A minibinder for a SlmA-like repressor domain, in questions and predictions

The target is the Tetracyclin repressor SlmA-like C-terminal domain-containing protein from Acidobacteriota, possibly one domain of a longer protein.

Target sequence: MDEVADAVELVCKEQKGETLRRMATALVTAYLQTKMRDARTSVALYSISSDVDGAKIVQQIGTRMNKAIVRMLATSCEPLMTDPQLVASMLQGAMAGIGRRLVESDAAGEQFDVFREELVFVACAYLEACSARLPVQEDVIRKDAAKSLRRAARA

Starting binder, a 90-residue minibinder: MSLSKEQKREYAKNVWEEVLEIGKEEGEENLPKSRAVKNLFRNFKLFAKQGTDEDFKESMEILVEVYDELKKKGKFKKVSLKEFLKLLED

A model of the two together, with the target as the first chain:
Amino acid sequence: MDEVADAVELVCKEQKGETLRRMATALVTAYLQTKMRDARTSVALYSISSDVDGAKIVQQIGTRMNKAIVRMLATSCEPLMTDPQLVASMLQGAMAGIGRRLVESDAAGEQFDVFREELVFVACAYLEACSARLPVQEDVIRKDAAKSLRRAARA
Amino acid sequence: MSLSKEQKREYAKNVWEEVLEIGKEEGEENLPKSRAVKNLFRNFKLFAKQGTDEDFKESMEILVEVYDELKKKGKFKKVSLKEFLKLLED
């Protein structure tokens, strides 16, 4: 059936309230493992993808996953400054791109761990930036600049 | 930077839908004390602060509007809006 969306929904439920790093690691891992396991079914679906129902099913799968990721991110125990909807869209796009690359590769089994680990690294780096991002306020930027100028002037 | 009203509304809906889901597991009466619910409201507040002062006010208004819509549908029988809004005070 829809094993990838089911796996994503389950991991997102399990990761509610966790750190962004744990969320990213669990989400990327569950997505890629299930995507590879479901590869034969995915190929069959694309073989009939001229069917309007097939395109609608792919859209519904994407919507389910997006909603699950958004809700998980919103519960993060670490501050999340960026709109979770935007963050989820970026993560989903990255996972889908890497997942497709792996499914289409002749050497997918050999490359899986390398791409999974690197995608986790990318996701963690992005999420750390989203957590450390300050509100974009003119006064905050000006205060930081004034501090730097005062430090320089003491020398 | 301005936030679109659609962004604010979609996020507010996601917040309350998740609060309802947590309530199914933890019991509605425990929601104001839930760590997960506190995280939800803090992160929504942080999002709202990314915009202008008007964006922040509109975000809070929308958060209340979505609660009222759900209340009218029979949700939130044991916990008042005031109890939830205390989570935004810090």
């Amino acid at each position: 059936m829809d094993e990838v969306a089911d796996a994503v929904e389950l991991v997102c439920k399990e990761q509610k309230g966790e750190t962004l790093r744990r969320m990213a690691t669990a989400l990327v891992t569950a997505y890629l493992q299930t995507k590879m396991r479901d590869a034969r079914t995915s190929v069959a679906l694309y073989s009939i993808s001229s069917d309007v129902d097939g395109a609608k099913i792919v859209q519904q799968i994407g919507t389910r996953m997006n909603k699950a990721i958004v809700r998980m991110l919103a519960t993060s125990c670490e501050p999340l400054m960026t709109d979770p909807q935007l963050v989820a869209s970026m993560l989903q796009g990255a996972m889908a791109g890497i997942g497709r690359r792996l499914v289409e590769s002749d050497a997918a089994g050999e490359q899986f761990d390398v791409f999974r680990e690197e995608l986790v690294f990318v996701a963690c780096a992005y999420l750390e930036a989203c957590s450390a991002r300050l509100p974009v306020q003119e006064d905050v930027i000006r205060k930081d600049a004034a501090k730097s100028l005062r430090r320089a002037a003491r020398a | 930077m301005s936030l679109s009203k659609e962004q604010k509304r979609e996020y507010a809906k996601n917040v309350w839908e998740e609060v309802l889901e947590i309530g199914k597991e933890e019991g509605e009466e425990n929601l104001p004390k839930s760590r997960a619910v506190k995280n939800l409201f803090r992160n929504f507040k942080l999002f709202a602060k990314q915009g202008t002062d008007e964006d922040f006010k509109e975000s809070m208004e929308i958060l209340v509007e979505v609660y009222d819509e759900l209340k009218k549908k029979g949700k939130f029988k044991k916990v008042s809006l005031k109890e939830f809004l205390k989570l935004l005070e810090d």

Structures and outcomes here are computed, not measured: each change in binding reflects how a structure prediction model rates that variant's interface.

Binder residue Gln7, in helix 1, hydrogen-bonds to the target's Asp83. In what direction, if any, would changing glutamine 7 to glutamate move binding to the target?

Prediction: Downward, by a plain margin, so the starting design remains the incumbent. The model no longer places residue 7 with confidence. A likely reason is charge: glutamate brings a negative group towards Asp83, which is itself negative, where glutamine is neutral.

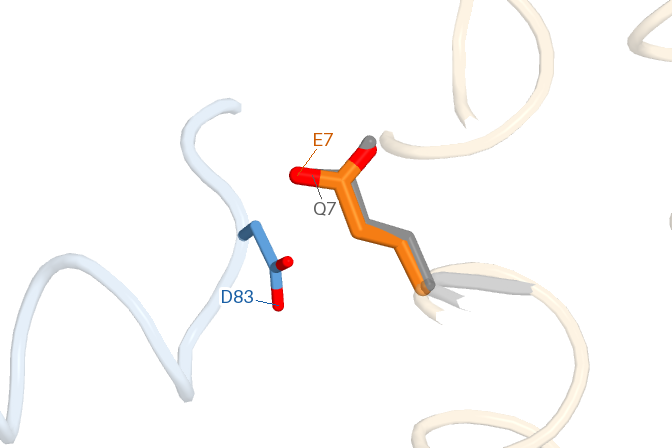
Glutamine 7 to glutamate, with the variant laid onto the earlier design's pose; the old side chain is gray, the new one orange, and the target's Asp83 blue. The close-ups each come from a single predicted structure, whose polar contacts are dashed; the text follows the consensus of the predictions, so the two can differ.

Further along helix 1, the binder's Tyr11 rests against the target's Pro84. Does replacing tyrosine 11 with histidine weaken binding?

Prediction: Yes, it does, and the loss is large. The incumbent is unchanged. Histidine 11 has no dependable placement in the model, so the contact with Pro84 can't be counted on. Histidine is smaller and more polar than tyrosine, which probably makes it a poorer partner for a greasy proline.

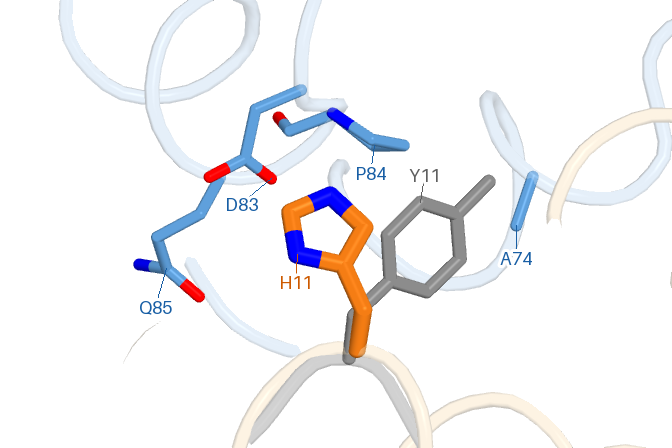
Tyrosine 11 to histidine, with the variant laid onto the earlier design's pose, beside target residues Ala74, Asp83, Pro84 and Gln85.

The next mutant carries two replacements: glutamine 7 to glutamate again, and glutamine 50 to lysine. Gln7 hydrogen-bonds to the target's Asp83, while Gln50, in helix 3, lies against the target's Met81. True or false: with both changes, the binder no longer binds the target as well as the incumbent.

Prediction: True, it binds far less well, and the starting design stays in place. Neither new side chain is confidently positioned. Glutamate 7 alone costs less than this pair, so lysine 50 probably adds harm, perhaps because a charged group is a poor match for nonpolar Met81. Lysine is not tested by itself, though.

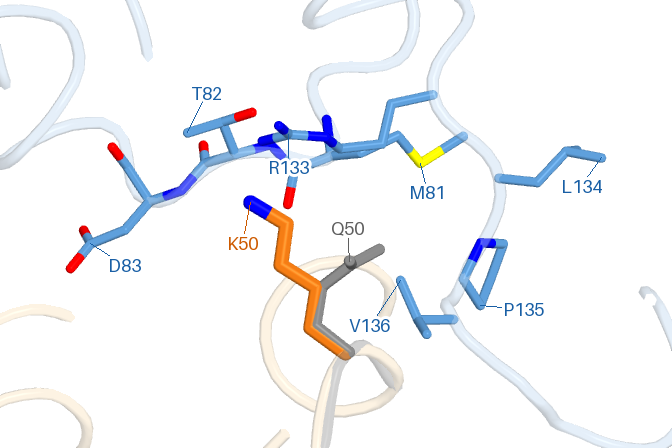
Glutamine 50 to lysine, with the variant laid onto the earlier design's pose, near target residues Met81, Thr82, Asp83, Arg133, Leu134, Pro135 and Val136.

Position 50 comes up again, this time alone. In the incumbent, Gln50 touches only the target's Met81. In what direction, if any, would changing glutamine 50 to isoleucine move binding?

Prediction: Upward, by a plain margin, and this mutant becomes the incumbent. Isoleucine 50 keeps Met81 and adds the target's Pro135. Its nonpolar side chain likely suits these two nonpolar neighbors better than glutamine's amide does. The gain comes even though the hydrogen bond from Gln7 to Asp83 drops out of this model.

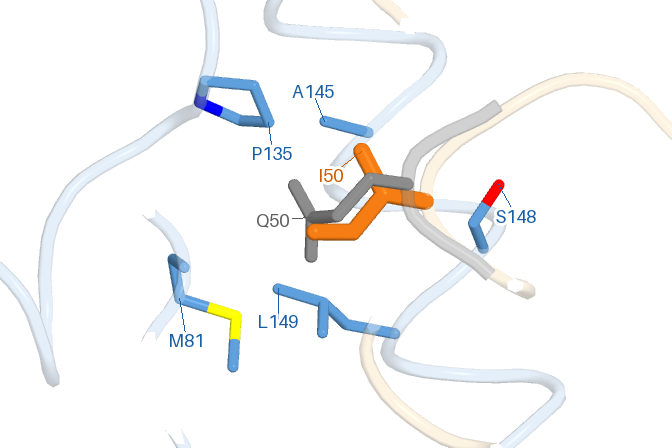
Glutamine 50 to isoleucine, with the old binder laid onto the new pose, near target residues Met81, Pro135, Ala145, Ser148 and Leu149.

With isoleucine 50 carried forward, attention moves to Phe47 in helix 3, which sits against the target's Met81, Thr82 and Asp83. Does changing phenylalanine 47 to valine weaken binding?

Prediction: Yes, and by a large margin, so the incumbent holds. Valine 47 makes only light contact with Leu80, Thr82, Asp83 and Pro84, and isoleucine 50 loses its hold on Met81 as well. Valine is much smaller and has no aromatic ring, so it probably leaves space that phenylalanine had filled.

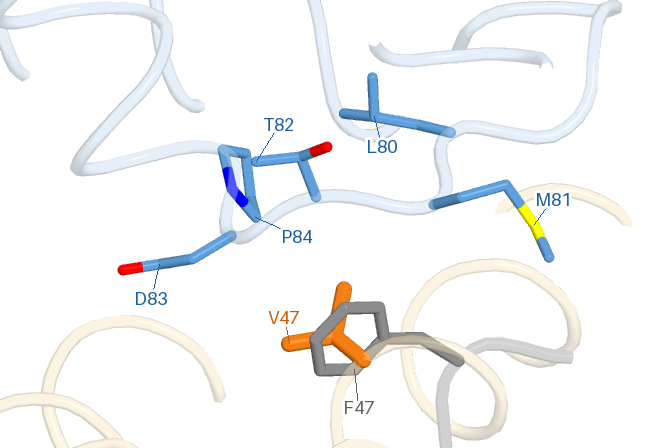
Phenylalanine 47 to valine, near target residues Leu80, Met81, Thr82, Asp83 and Pro84.

In helix 1, the binder's Asn14 lies against the target's Val70. True or false: with asparagine 14 changed to leucine, the binder no longer binds the target as well as the incumbent.

Prediction: False; it binds better now, by a plain margin. The new incumbent carries leucine 14 along with isoleucine 50. Leucine 14 still meets Val70 and now also reaches Arg71 and Ala74. A nonpolar side chain is a more natural partner for valine and alanine than a polar amide, which likely outweighs the loss of the salt bridge between the binder's Glu17 and the target's Lys67.

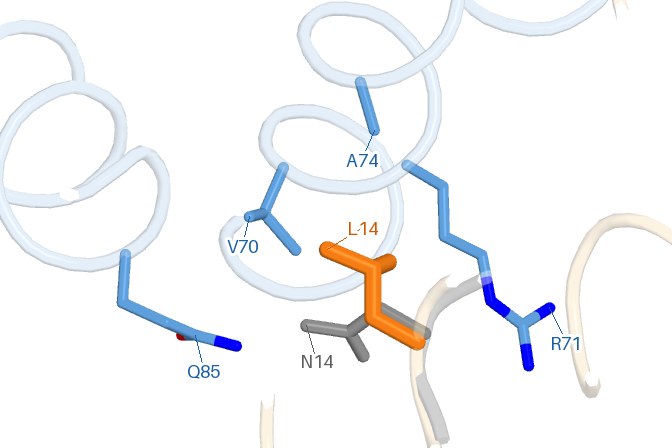
Asparagine 14 to leucine, near target residues Val70, Arg71, Ala74 and Gln85.

The next mutant pairs glutamine 7 to glutamate with asparagine 39 to glycine. In this incumbent Gln7 has only a slight contact with Asp83. Asn39, in helix 3, hydrogen-bonds through its side chain to the backbone of the target's Thr75 and also touches Ser76. In what direction, if any, would the pair move binding?

Prediction: Downward, and a long way, leaving the incumbent as it was. Glutamate 7 finds no lasting partner, and glycine 39 only grazes Ala74, Thr75 and Ser76. Glycine has no side chain with which to make the old hydrogen bond, a likely part of the loss, but the two replacements can't be separated here.

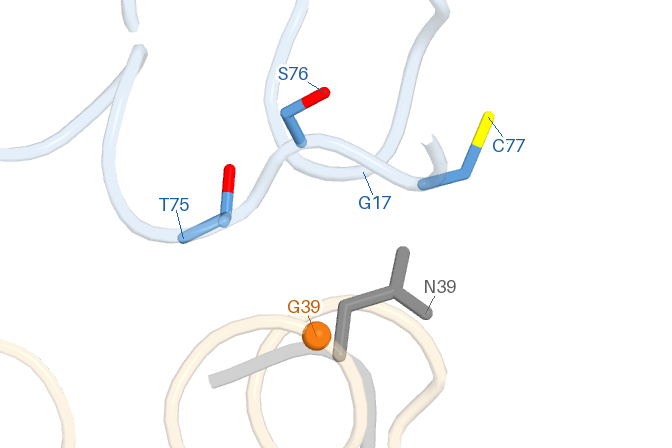
Asparagine 39 to glycine, near target residues Gly17, Thr75, Ser76 and Cys77.

Asn39 can also be swapped for its closest chemical relative, with the same amide on a longer side chain. Does changing asparagine 39 to glutamine weaken binding, given the same starting contacts with Thr75 and Ser76?

Prediction: Yes, it does, by a large margin, and the incumbent stays. Surprisingly, glutamine 39 still hydrogen-bonds to the backbone of Thr75, adds one to the backbone of Gly17, and touches Cys77. These contacts don't explain the drop. The extra length may fit poorly, but that is only a guess.

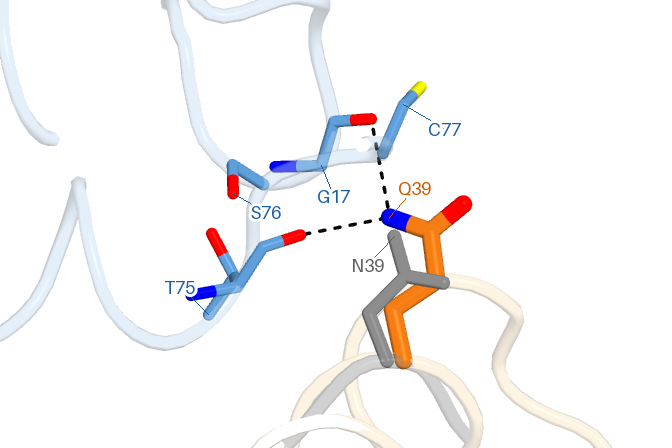
Asparagine 39 to glutamine, near target residues Gly17, Thr75, Ser76 and Cys77.

Aspartate is close to asparagine in size but carries a negative charge. True or false: with asparagine 39, which bonds to the backbone of Thr75, changed to aspartate, the binder no longer binds the target as well as the incumbent.

Prediction: True, it binds less well, though the fall is smaller than with glutamine. The whole binder settles in a shifted pose, where aspartate 39 only brushes Ala74, Ser76 and Cys77. The salt bridge between the binder's Glu25 and the target's Lys13 is lost too. Swapping a neutral amide for a charged acid probably costs the hydrogen bond to Thr75.

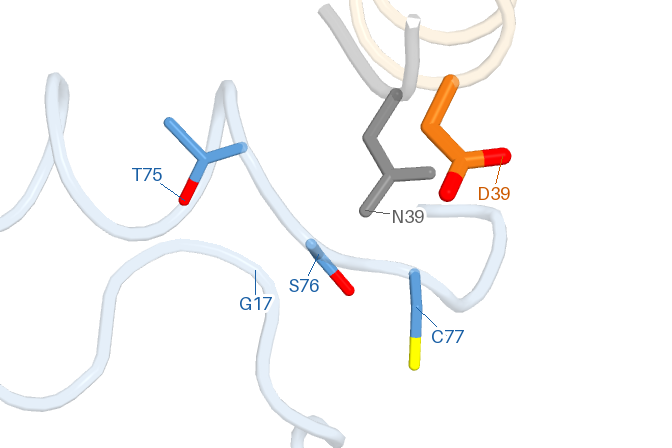
Asparagine 39 to aspartate, near target residues Gly17, Thr75, Ser76 and Cys77.

Leucine 14, carried in the incumbent, touches the target's Val70, Arg71 and Ala74. In what direction, if any, would changing leucine 14 to glycine move binding?

Prediction: Downward, by a large margin, so leucine 14 is kept. Glycine 14 has just a faint contact with Arg71. The salt bridge from Glu17 to Lys67 returns, yet doesn't make up the difference. The likely reason is simple: glycine offers no nonpolar side chain to cover Val70 and Ala74.

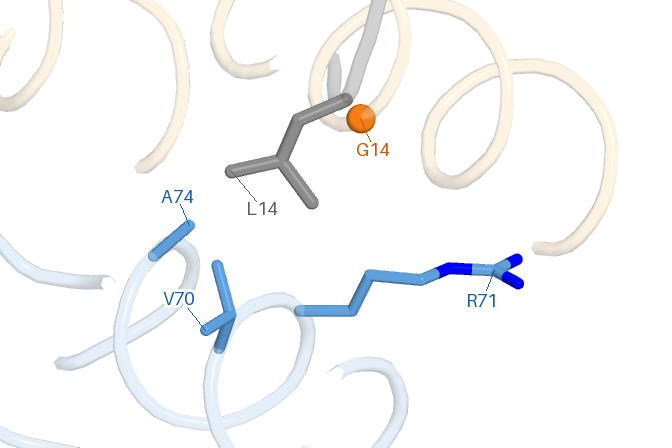
Leucine 14 to glycine, near target residues Val70, Arg71 and Ala74.

At the far end of helix 1, the binder's Glu25 forms a salt bridge with the target's Lys13 and rests against it. Does changing glutamate 25 to aspartate weaken binding?

Prediction: No, binding looks unaffected, and the incumbent is kept. Aspartate 25 holds the salt bridge with Lys13. It is shorter than glutamate but has the same negative charge, which is probably what counts beside a lysine.

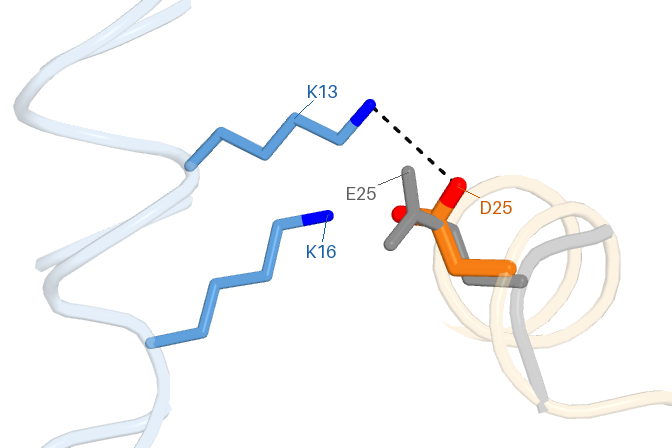
Glutamate 25 to aspartate, near target residues Lys13 and Lys16.

Another mutant has two replacements: leucine 40 to methionine and phenylalanine 56 to tyrosine. Leu40, in helix 3, lies against the target's Ala74 and Thr75, while Phe56, in helix 4, has no steady contact with the target. True or false: with both changes, the binder no longer binds the target as well as the incumbent.

Prediction: False; it binds better, by a plain margin. Both replacements join leucine 14 and isoleucine 50 in the new incumbent. Methionine 40 touches the same Ala74 and Thr75, and tyrosine 56 still meets nothing on the target. The contacts therefore don't explain the gain, and it can't be assigned to either change.

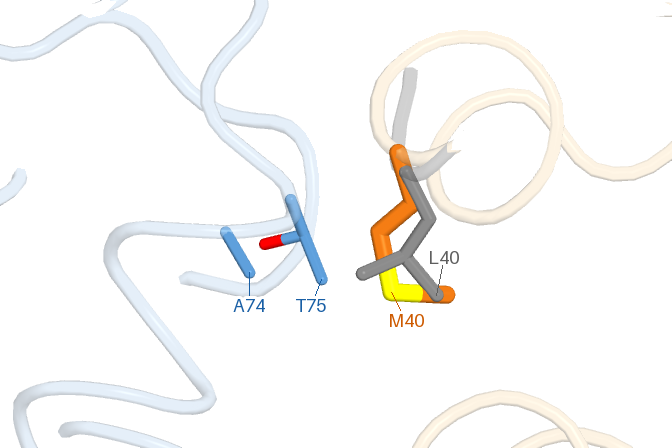
Leucine 40 to methionine, near target residues Ala74 and Thr75.

The next mutant joins methionine 1 to lysine with asparagine 39 to glutamate. Met1, in a loop, has no steady contact with the target. Asn39 hydrogen-bonds to the backbone of Thr75 and touches Ser76 and Cys77. In what direction, if any, would the pair move binding?

Prediction: Downward, and steeply, so the incumbent stands. Lysine 1 still touches nothing lasting, while glutamate 39 keeps only Cys77. The binder's Arg35 also loses its salt bridge with the target's Glu18. Losing the bond to Thr75 probably matters, since glutamate is both longer than asparagine and charged, though the pair is tested only together.

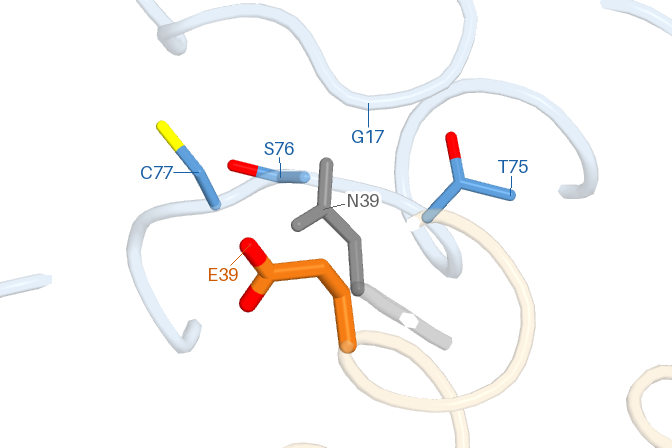
Asparagine 39 to glutamate, near target residues Gly17, Thr75, Ser76 and Cys77.

In the present incumbent, Gln7 again hydrogen-bonds to the target's Asp83. Does changing glutamine 7 to methionine weaken binding?

Prediction: Yes, by a plain margin, and glutamine 7 stays. Methionine 7 barely meets Asp83, and Phe47 loses its contacts with Met81 and Thr82. Methionine's nonpolar side chain can't replace the hydrogen bond to a charged aspartate, which is a likely cause.

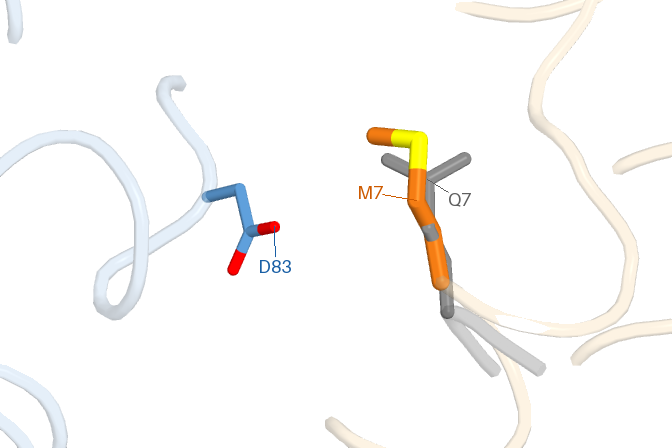
Glutamine 7 to methionine, near target residue Asp83.

Two replacements come together once more: glutamate 25 to leucine and asparagine 43 to glutamine. Glu25 holds the target's Lys13 by a salt bridge. Asn43, in helix 3, hydrogen-bonds to the backbone of Ala74 and Ser76 and touches Pro79. True or false: with both changes, the binder no longer binds the target as well as the incumbent.

Prediction: True, it binds far less well, and the incumbent is unchanged. Neither new residue has a reliable position in the model. Leucine can't form a salt bridge with Lys13, and glutamine is longer than asparagine; either could be to blame, and this mutant can't say which.

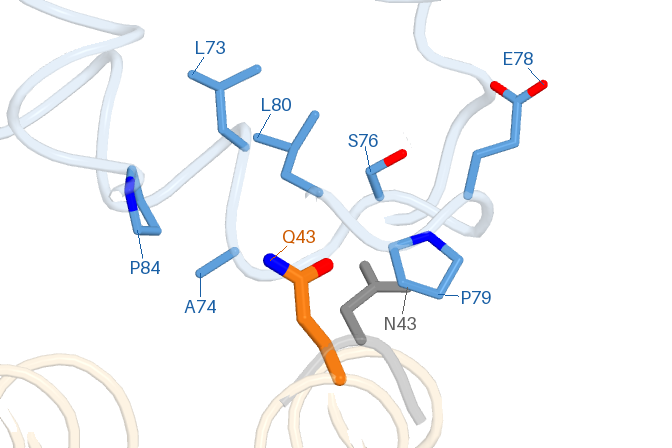
Asparagine 43 to glutamine, near target residues Leu73, Ala74, Ser76, Glu78, Pro79, Leu80 and Pro84.

Position 43 is then changed alone, from the same contacts with Ala74, Ser76 and Pro79. In what direction, if any, would changing asparagine 43 to tyrosine move binding?

Prediction: Downward, by a large margin, so the incumbent keeps asparagine 43. The model gives tyrosine 43 no trustworthy placement. Tyrosine is far bulkier and lacks the amide, so it probably neither fits the space nor replaces the hydrogen bonds.

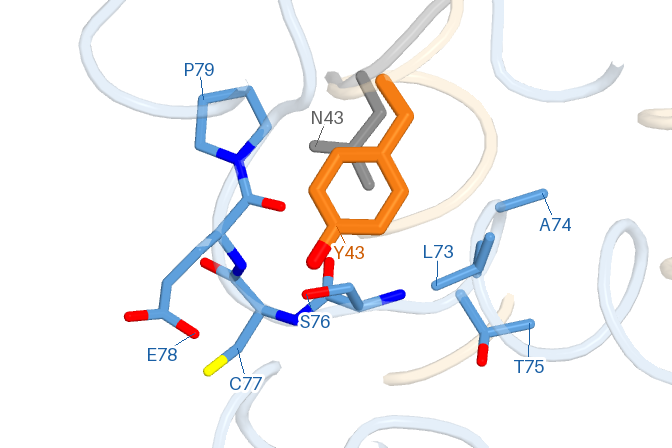
Asparagine 43 to tyrosine, with the variant laid onto the earlier design's pose, near target residues Leu73, Ala74, Thr75, Ser76, Cys77, Glu78 and Pro79.

The best design overall is thus the last incumbent, with leucine 14, methionine 40, isoleucine 50 and tyrosine 56. It is predicted to bind far better than the starting design.

Final binder: MSLSKEQKREYAKLVWEEVLEIGKEEGEENLPKSRAVKNMFRNFKLFAKIGTDEDYKESMEILVEVYDELKKKGKFKKVSLKEFLKLLED

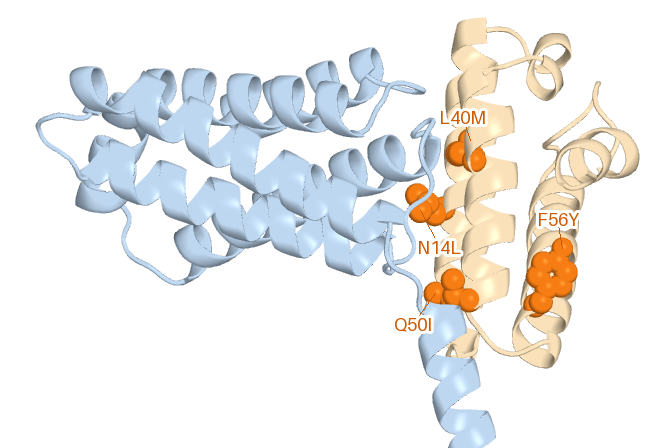
The whole final complex, with the target pale blue, the binder pale orange, and the side chains that differ from the start shown as orange spheres.

What, then, does this target want from a binder? The predictions favor two helices with distinct jobs. On helix 1, position 14 wants a nonpolar side chain such as leucine against Val70 and Ala74; asparagine is weaker and glycine much weaker. Position 11 favors tyrosine beside Pro84 over histidine. Position 7 favors neutral, polar glutamine beside Asp83, over both glutamate and methionine. Position 25 accepts either acid opposite Lys13; leucine there is tested only alongside another change.

On helix 3, the predictions favor asparagine at positions 39 and 43, where its side chain bonds to the target's backbone around Ala74, Thr75 and Ser76. At 39, glutamine and aspartate each lower predicted binding on their own, and glycine and glutamate do so in pairs. At 43, tyrosine fails alone and glutamine fails in a pair. Position 47 favors a large aromatic phenylalanine over valine, and position 50 favors nonpolar isoleucine near Met81 and Pro135. Position 40 takes leucine or methionine, with methionine's benefit unproven because tyrosine 56 arrives with it.

The things to avoid, on these predictions, are added negative charge near Asp83, lost bulk against the nonpolar patches, and any casual swap of the two asparagines, even for a close relative.